Scientist: The target is a DUF1573 domain-containing protein from Rikenellaceae: MKRILLVLLGSLLMTGAYAAKTARAGREAPQRAGAHLRLEETSWNFGDVPRRGDDLVHEFRFVNDGERPLVLVRVITSCSCIRASFSKRPVAPADSGVIRIIYEPHKSEPGAFNKVIQIYSNSVDGRDILTVQGNSLDDEELERSRQTRPKTPKPRNK

The starting design is a 63-residue minibinder: GSDDYTDAFLEALRQALAIHRGEIRDAEQAGDRPELREARRRYRELLRHYRHAQRLVARQKAQ

This is the structural model for those sequences.
Amino acid sequence: MKRILLVLLGSLLMTGAYAAKTARAGREAPQRAGAHLRLEETSWNFGDVPRRGDDLVHEFRFVNDGERPLVLVRVITSCSCIRASFSKRPVAPADSGVIRIIYEPHKSEPGAFNKVIQIYSNSVDGRDILTVQGNSLDDEELERSRQTRPKTPKPRNK
Amino acid sequence: GSDDYTDAFLEALRQALAIHRGEIRDAEQAGDRPELREARRRYRELLRHYRHAQRLVARQKAQ
């Protein structure tokens, strides 16, 4: 009874500590050894967007905080209303770049949107996710928004 | 960053070419001919960049 209990307790402690140490080392080693895409932000909200308005642009900045050069390979968008622009030149360790996202409101349905953008690269993570959100207003929704915006009458000046 | 190409840059581009080859294989297995055409175009475009980078590195080593 005592000898069995001591062996089980020792095995449990050694196993737990070993597993935790191995797990942390495994995750850290791939990021230090290769290229790594570190995004400064992963989400952007365009707010209310007139459907017949101009195209909107947002640039997602990144740093290669890995030890090998980083190449952006592909950006896959979930909607024809979103285009991506990026350089295929390698980004050296410690250098930065941008992924330019263009939202074309006339190519999407009206209403709230949340679009997923997938980035494929030689980063140790392989694939990264961005999202863009907003609320696309058609002409009727835009007009209703203007009519309901003031809750009290404005004083007449001039 | 620097505009110079290095052996490390060539290796990174080779990794990217391998990813594009995977896209071609996946499109072939899916029978998706429009995607296969686009995957091949992406591969050829990157291959041209890679060959240009190879020539630049070779010139730098010859100097």

Where do they meet?

Colleague: The binder's first helix lies across a nonpolar patch formed by the target's Pro69, Val71, Val73 and Pro90. Its N-terminal loop meets target Arg89, and both helices reach target Arg74. Every structure and outcome we discuss is computed, and none is measured.

Scientist: Take Ala12→Trp/Gln15→Leu, in the first helix. Ala12 rests on target Pro69, and Gln15 hydrogen-bonds to target Asn122.

Colleague: Predicted affinity falls sharply, and the mutant has no reliable placement. Tryptophan may be too bulky, or the hydrogen bond that leucine cannot make may matter.

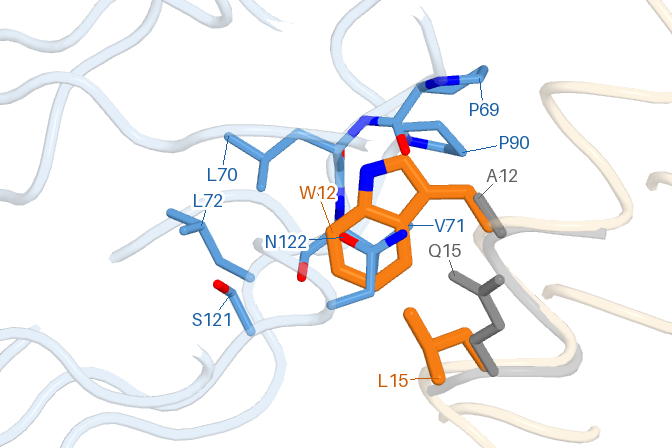
Ala12→Trp/Gln15→Leu is overlaid on the earlier pose, with old side chains gray, new ones orange and target residues, including Pro69 and Asn122, blue. In every panel, a dashed line is a polar contact in that particular model; only those that persist from model to model count as bonds in the text.

Scientist: What about Gly1→Ser/Arg42→Leu? Gly1 has no lasting target contact, while Arg42, in the second helix, lies against target Arg74 despite their shared charge.

Colleague: It ranks far lower than the start. No convincing complex emerges, so there are no contacts to show which mutation is responsible.

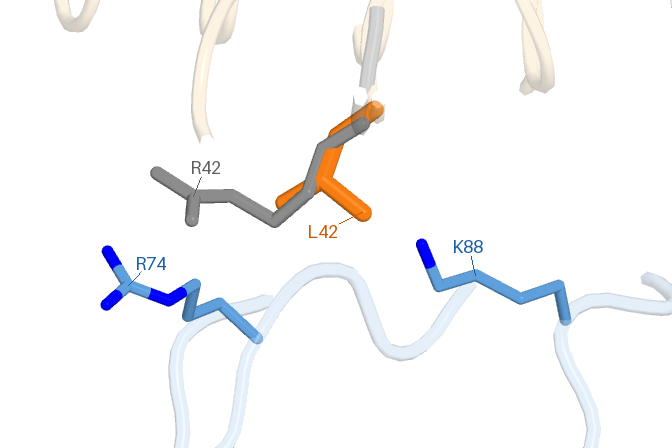
Arg42→Leu is overlaid on the earlier pose near target Arg74 and Lys88.

Scientist: And Arg42→Leu alone, beside that same target arginine?

Colleague: It is predicted to weaken binding greatly, again leaving the pose uncertain. Removing a like charge is not enough here, perhaps because the arginine also supplies useful packing.

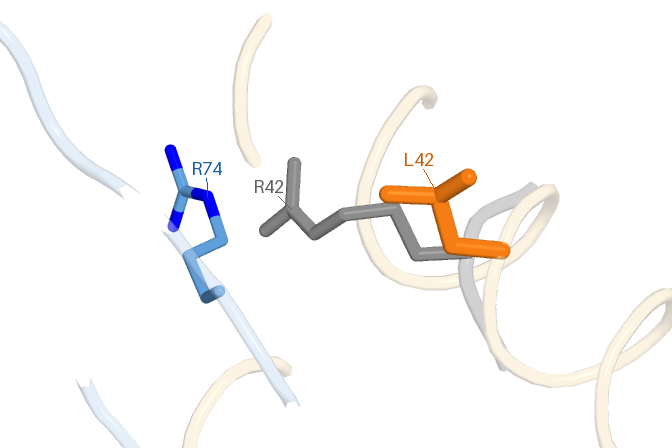
Arg42→Leu is superimposed on the earlier pose beside target Arg74.

Scientist: How does Phe9→Asp fare? That first-helix ring touches target Pro69, Pro90 and Ala92.

Colleague: Predicted affinity rises, and this mutant becomes the current lead. Asp9 keeps only the Pro90 contact, but in the second helix Glu45 gains a salt bridge to target Lys88, and His49 settles against that lysine. A smaller, polar residue may let the whole binder seat more favorably.

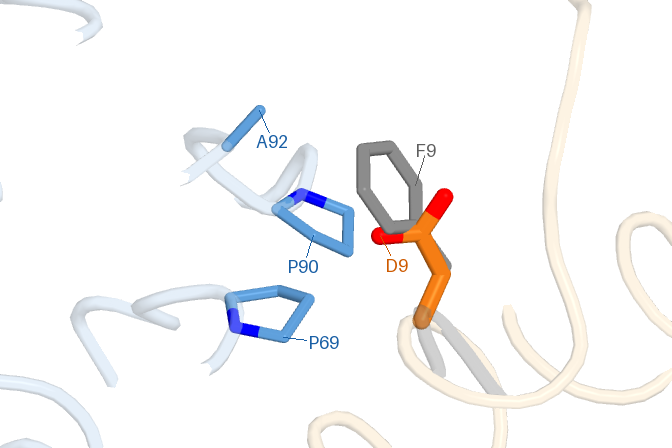
Phe9→Asp is shown with target Pro69, Pro90 and Ala92.

Scientist: From there, consider Ser2→Asn/Asp9→Leu. Ser2 has a backbone hydrogen bond to target Arg89, and Asp9 touches target Pro90.

Colleague: That ranks far lower. Leu9 reaches both Pro69 and Pro90, but Asn2 makes no stable contact, binder Tyr5 lets go of Arg89, and the Glu45 salt bridge disappears. A larger nonpolar residue at 9 may undo the new seating, though Asn2 could share the blame.

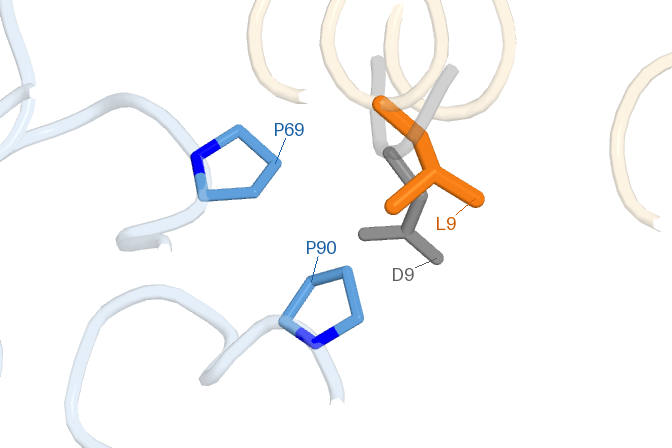
Asp9→Leu is shown with target Pro69 and Pro90.

Scientist: What does Leu46→Tyr do? This second-helix leucine has no consistent contact with the target.

Colleague: Predicted affinity falls. Tyr46 reaches target Val71 and Lys88, while binder Ala16 and His49 lose their respective contacts with those residues. In this setting the ring seems to displace existing packing.

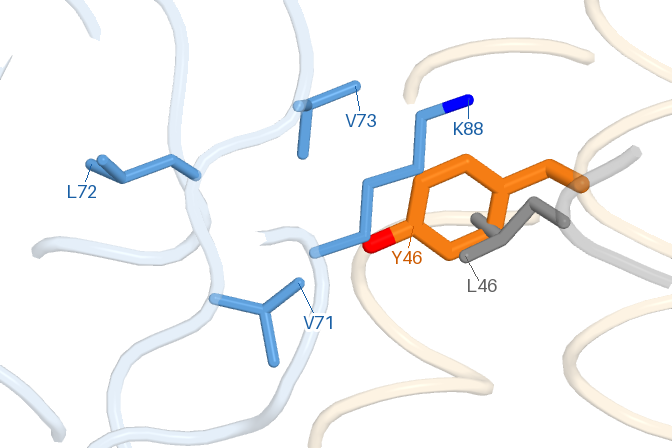
Leu46→Tyr appears beside target Val71, Leu72, Val73 and Lys88.

Scientist: And Asp3→Glu? Asp3, in the binder's loop, forms a salt bridge with target Arg89 in the current lead.

Colleague: The mutation is predicted to weaken binding substantially. The binder adopts another pose, in which Glu3 only grazes target Arg74. Since the charge is unchanged, side-chain length probably matters to how this loop sits.

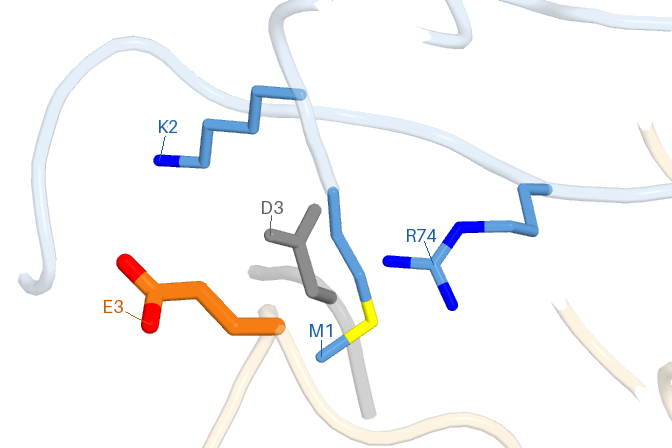
Asp3→Glu is shown near target Met1, Lys2 and Arg74, with the old binder overlaid on the new pose.

Scientist: Consider Ala12→Gln/Glu23→Gln. Ala12 sits on target Pro69, and Glu23, further along the first helix, pairs with target Arg74.

Colleague: Predicted affinity falls steeply, with no dependable pose. Crowding at 12 and loss of the salt bridge at 23 are both plausible causes.

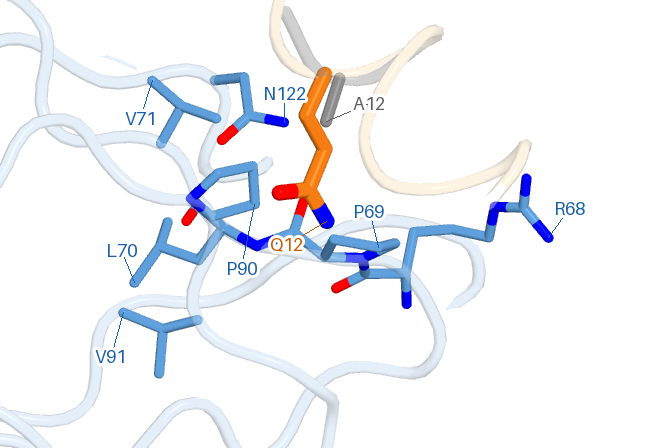
Ala12→Gln is overlaid on the earlier pose near target Pro69, Val71 and Asn122.

Scientist: What about Tyr5→Ile/Leu13→Val? Tyr5 hydrogen-bonds to target Arg89 and lies against it and Pro90. Leu13, in the first helix, touches target Val71 and Pro90.

Colleague: This mutant ranks far lower and cannot be placed with confidence. Both replacements are shorter and branch near the backbone, so they may fail to reach their partners. Isoleucine also lacks tyrosine's hydroxyl.

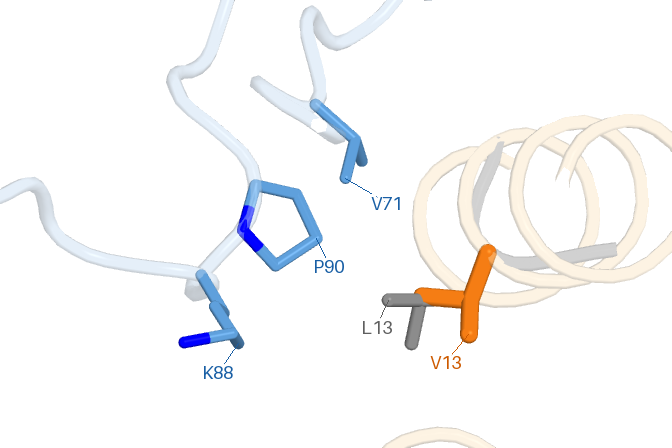
Leu13→Val is overlaid on the earlier pose beside target Val71, Lys88 and Pro90.

Scientist: And Tyr5→His/Ala12→Glu, changing the ring on target Arg89 and the methyl group on target Pro69?

Colleague: Predicted affinity falls a long way, and no clear pose results. Histidine may not reproduce tyrosine's reach, while glutamate would put bulk and charge against a nonpolar proline. Either could be responsible.

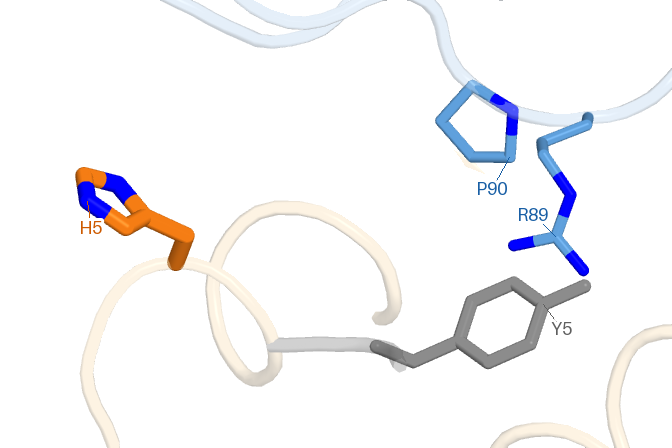
Tyr5→His is superimposed on the earlier pose with target Arg89 and Pro90.

Scientist: How about Ala8→Glu/Glu23→Met? Ala8 touches target Pro69 from the first helix, and Glu23 has its salt bridge to target Arg74.

Colleague: The pair is predicted to weaken binding greatly. Glu8 lies against target Arg68, and Met23 touches Arg74 without the charge pairing. Binder Tyr5 loses Arg89 and Glu45 loses its bridge to Lys88, suggesting a disturbance across the interface.

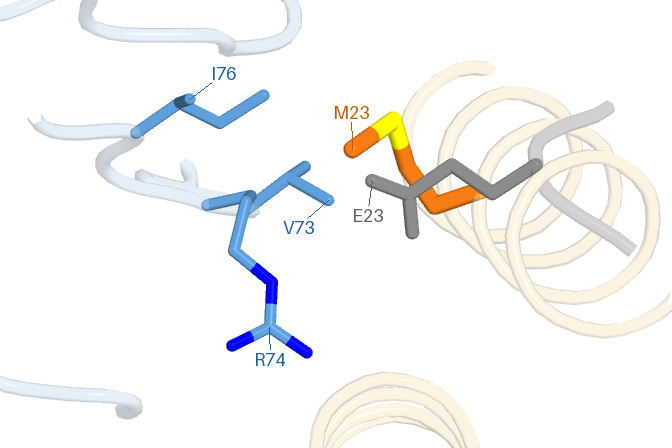
Glu23→Met is shown with target Val73, Arg74 and Ile76.

Scientist: Take Leu13→Asp/Glu35→Asp. Leu13 covers target Val71 and Pro90, while Glu35, in the second helix, only brushes target Arg74.

Colleague: It ranks far lower, without a trustworthy pose. Burying a carboxylate on the nonpolar patch is the likelier problem, since it would give up water without gaining a partner, but that mutation is not isolated.

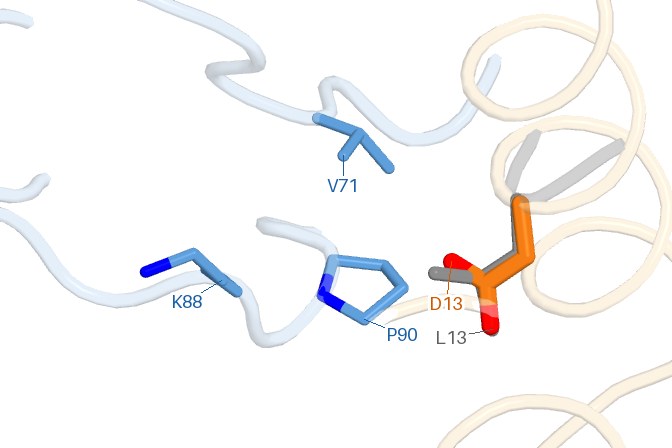
Leu13→Asp is overlaid on the earlier pose near target Val71, Lys88 and Pro90.

Scientist: What does Arg42→Leu do with Asp9 present? Arg42 still lies against target Arg74.

Colleague: Predicted affinity falls relative to the current lead. This time there is a defined complex, with Leu42 against Arg74 and binder Ile19 reaching target Asn122. Those contacts do not explain the decline.

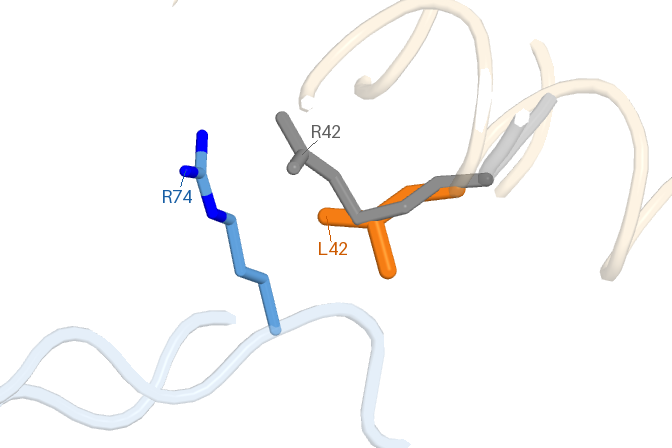
Arg42→Leu appears beside target Arg74.

Scientist: And Ala12→Leu/Arg42→Gln, at the contacts with target Pro69 and Arg74?

Colleague: That mutant ranks far lower, and its placement is unresolved. Tryptophan, glutamine, glutamate and leucine at 12 all accompany this result, which suggests little room there, although each comes with a second mutation.

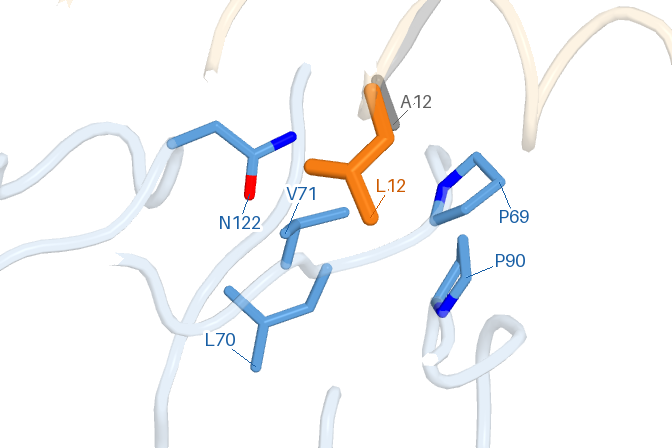
Ala12→Leu is overlaid on the earlier pose near target Pro69, Val71 and Pro90.

Scientist: What about Arg42→Leu/Leu46→Tyr? Arg42 sits by target Arg74, and Leu46 has no regular partner on the target.

Colleague: Together they are predicted to strengthen binding, and both join Asp9 in the current lead. Leu42 rests on Arg74. Tyr46 hydrogen-bonds to the backbone of target Leu72 and Val73 and lies against Val73 and Lys88. Each mutation alone ranks lower on the same background, so the benefit needs both. Perhaps replacing the arginine lets the tyrosine approach the target backbone at a suitable angle.

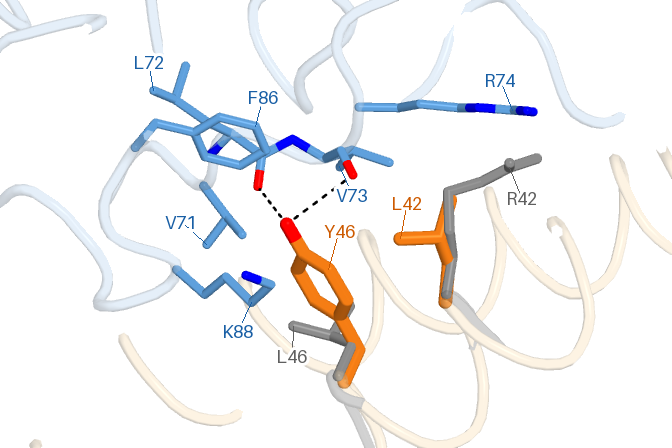
Arg42→Leu/Leu46→Tyr is shown with target Leu72, Val73, Arg74 and Lys88, with the old binder overlaid on the new pose.

Scientist: Consider Asp9→Tyr/Arg14→Asp. Asp9 touches target Pro90, and Arg14, on the same helix, has no persistent target contact.

Colleague: Predicted affinity falls. Tyr9 touches Pro90 and hydrogen-bonds to target Arg89, and the pose shifts. Binder Glu11 gains a salt bridge to target Arg68, but Ser2 and Asp4 lose backbone hydrogen bonds to Arg89, and Tyr5 loses its packing there. The new ring may compete with the loop, though Asp14 could also contribute.

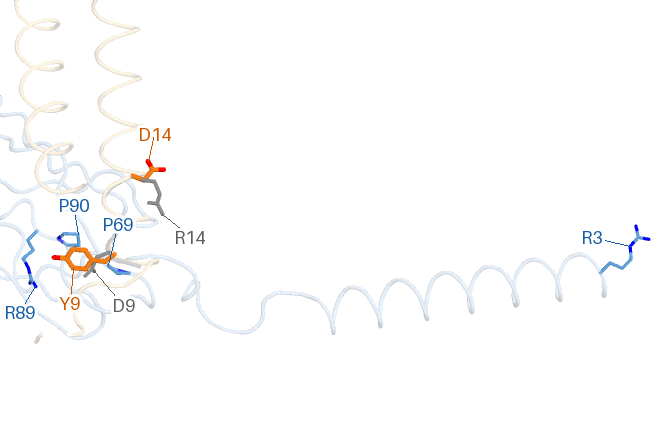
Asp9→Tyr/Arg14→Asp is shown with target Pro69, Arg89 and Pro90.

Scientist: How does Ala16→Val fare? Ala16 faces target Val71 from the first helix.

Colleague: It ranks lower. Val16 touches both Val71 and Val73, but binder Ile19 loses Val73. The branched side chain may hold its neighbor away, and valine also suits a helix less well than alanine.

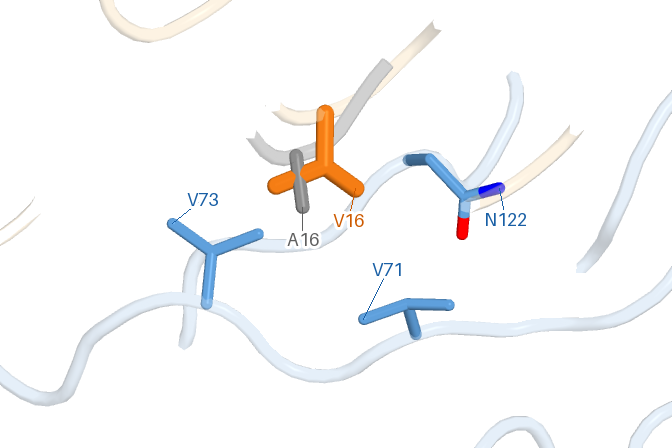
Ala16→Val appears with target Val71, Val73 and Asn122.

Scientist: And Leu13→Tyr/Glu23→Phe? Leu13 lies on target Val71 and Pro90, and Glu23 pairs with target Arg74.

Colleague: Predicted affinity rises, making this the current lead. Tyr13 keeps both contacts and adds a hydrogen bond to the backbone of target Lys88. Phe23 gives up the salt bridge but spreads over target Arg74, Ile76 and Tyr120. Binder Gln15 and Tyr46 also gain packing. Broader coverage and the added hydrogen bond may both help, and neither mutation can be credited alone.

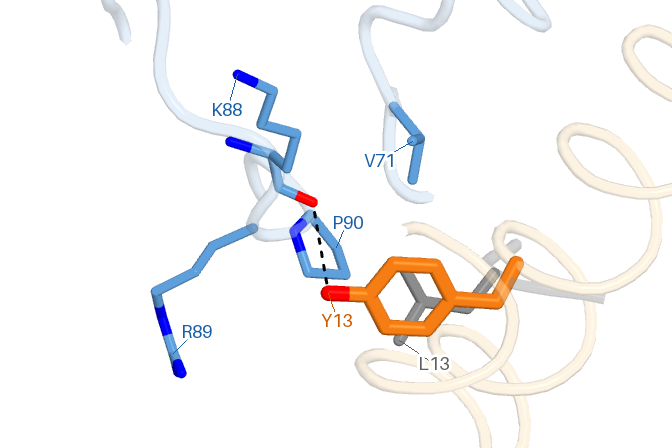
Leu13→Tyr is shown with target Val71, Lys88, Arg89 and Pro90.

Scientist: What about Asp7→Glu/Tyr46→Met? Asp7, in the first helix, has no steady target partner. Tyr46 touches target Val71, Leu72, Val73 and Lys88, and has its hydrogen bonds to the backbone.

Colleague: Predicted affinity is essentially unchanged, so the current lead stays. Glu7 still has no partner, and Met46 keeps Val71 and Lys88 without the hydrogen bonds. Binder His20 loses its hydrogen bond to the Val73 backbone, while Ile19 gains target Asn122. Flexible nonpolar packing may be enough at 46 in this background.

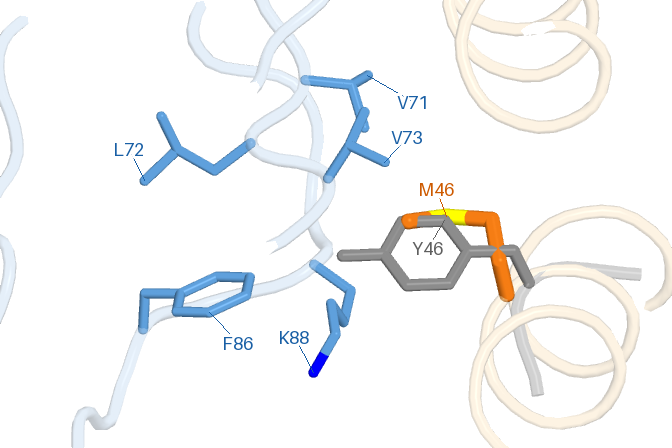
Tyr46→Met is shown with target Val71, Leu72, Val73 and Lys88.

Scientist: Which design ranks highest overall?

Colleague: The one carrying Phe9→Asp/Leu13→Tyr/Glu23→Phe/Arg42→Leu/Leu46→Tyr, which ranks far higher than the start: GSDDYTDADLEAYRQALAIHRGFIRDAEQAGDRPELREARRLYREYLRHYRHAQRLVARQKAQ

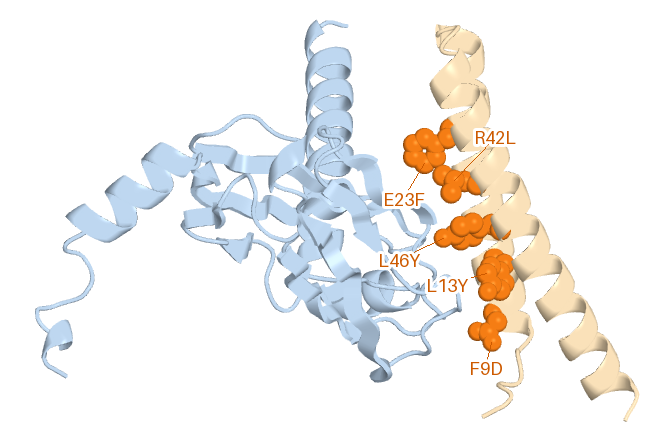
The final complex is shown with the target pale blue, the binder pale orange and side chains that differ from the start as orange spheres.

Scientist: So what does this target want from a binder?

Colleague: The predictions favor a first helix that fits closely over the nonpolar patch, with alanines at 8, 12 and 16 against target Pro69 and Val71, Ile19 and His20 on target Val73, and Gln15 hydrogen-bonded to target Asn122. They prefer aspartate to phenylalanine at 9. They also favor Tyr13 and Phe23 as a pair, one reaching the target backbone and the other extending onto Ile76 and Tyr120.

Around that patch, the favored designs engage the target's basic residues. The loop carrying Asp3 and Tyr5 holds Arg89, while Glu35 and Glu45 form salt bridges with Arg74 and Lys88. Leu42 is favored when it arrives with Tyr46, although a later mutant with methionine at 46 ranks about the same.

The predictions argue against lengthening Asp3, enlarging Ala16, or introducing Leu42 or Tyr46 alone. With less certainty, because the mutations come in pairs, they also discourage larger residues at 8 and 12, replacing Tyr5, and a short or charged residue at 13. New contacts are generally not favored when they cost the binder its hold on target Arg89 or Lys88.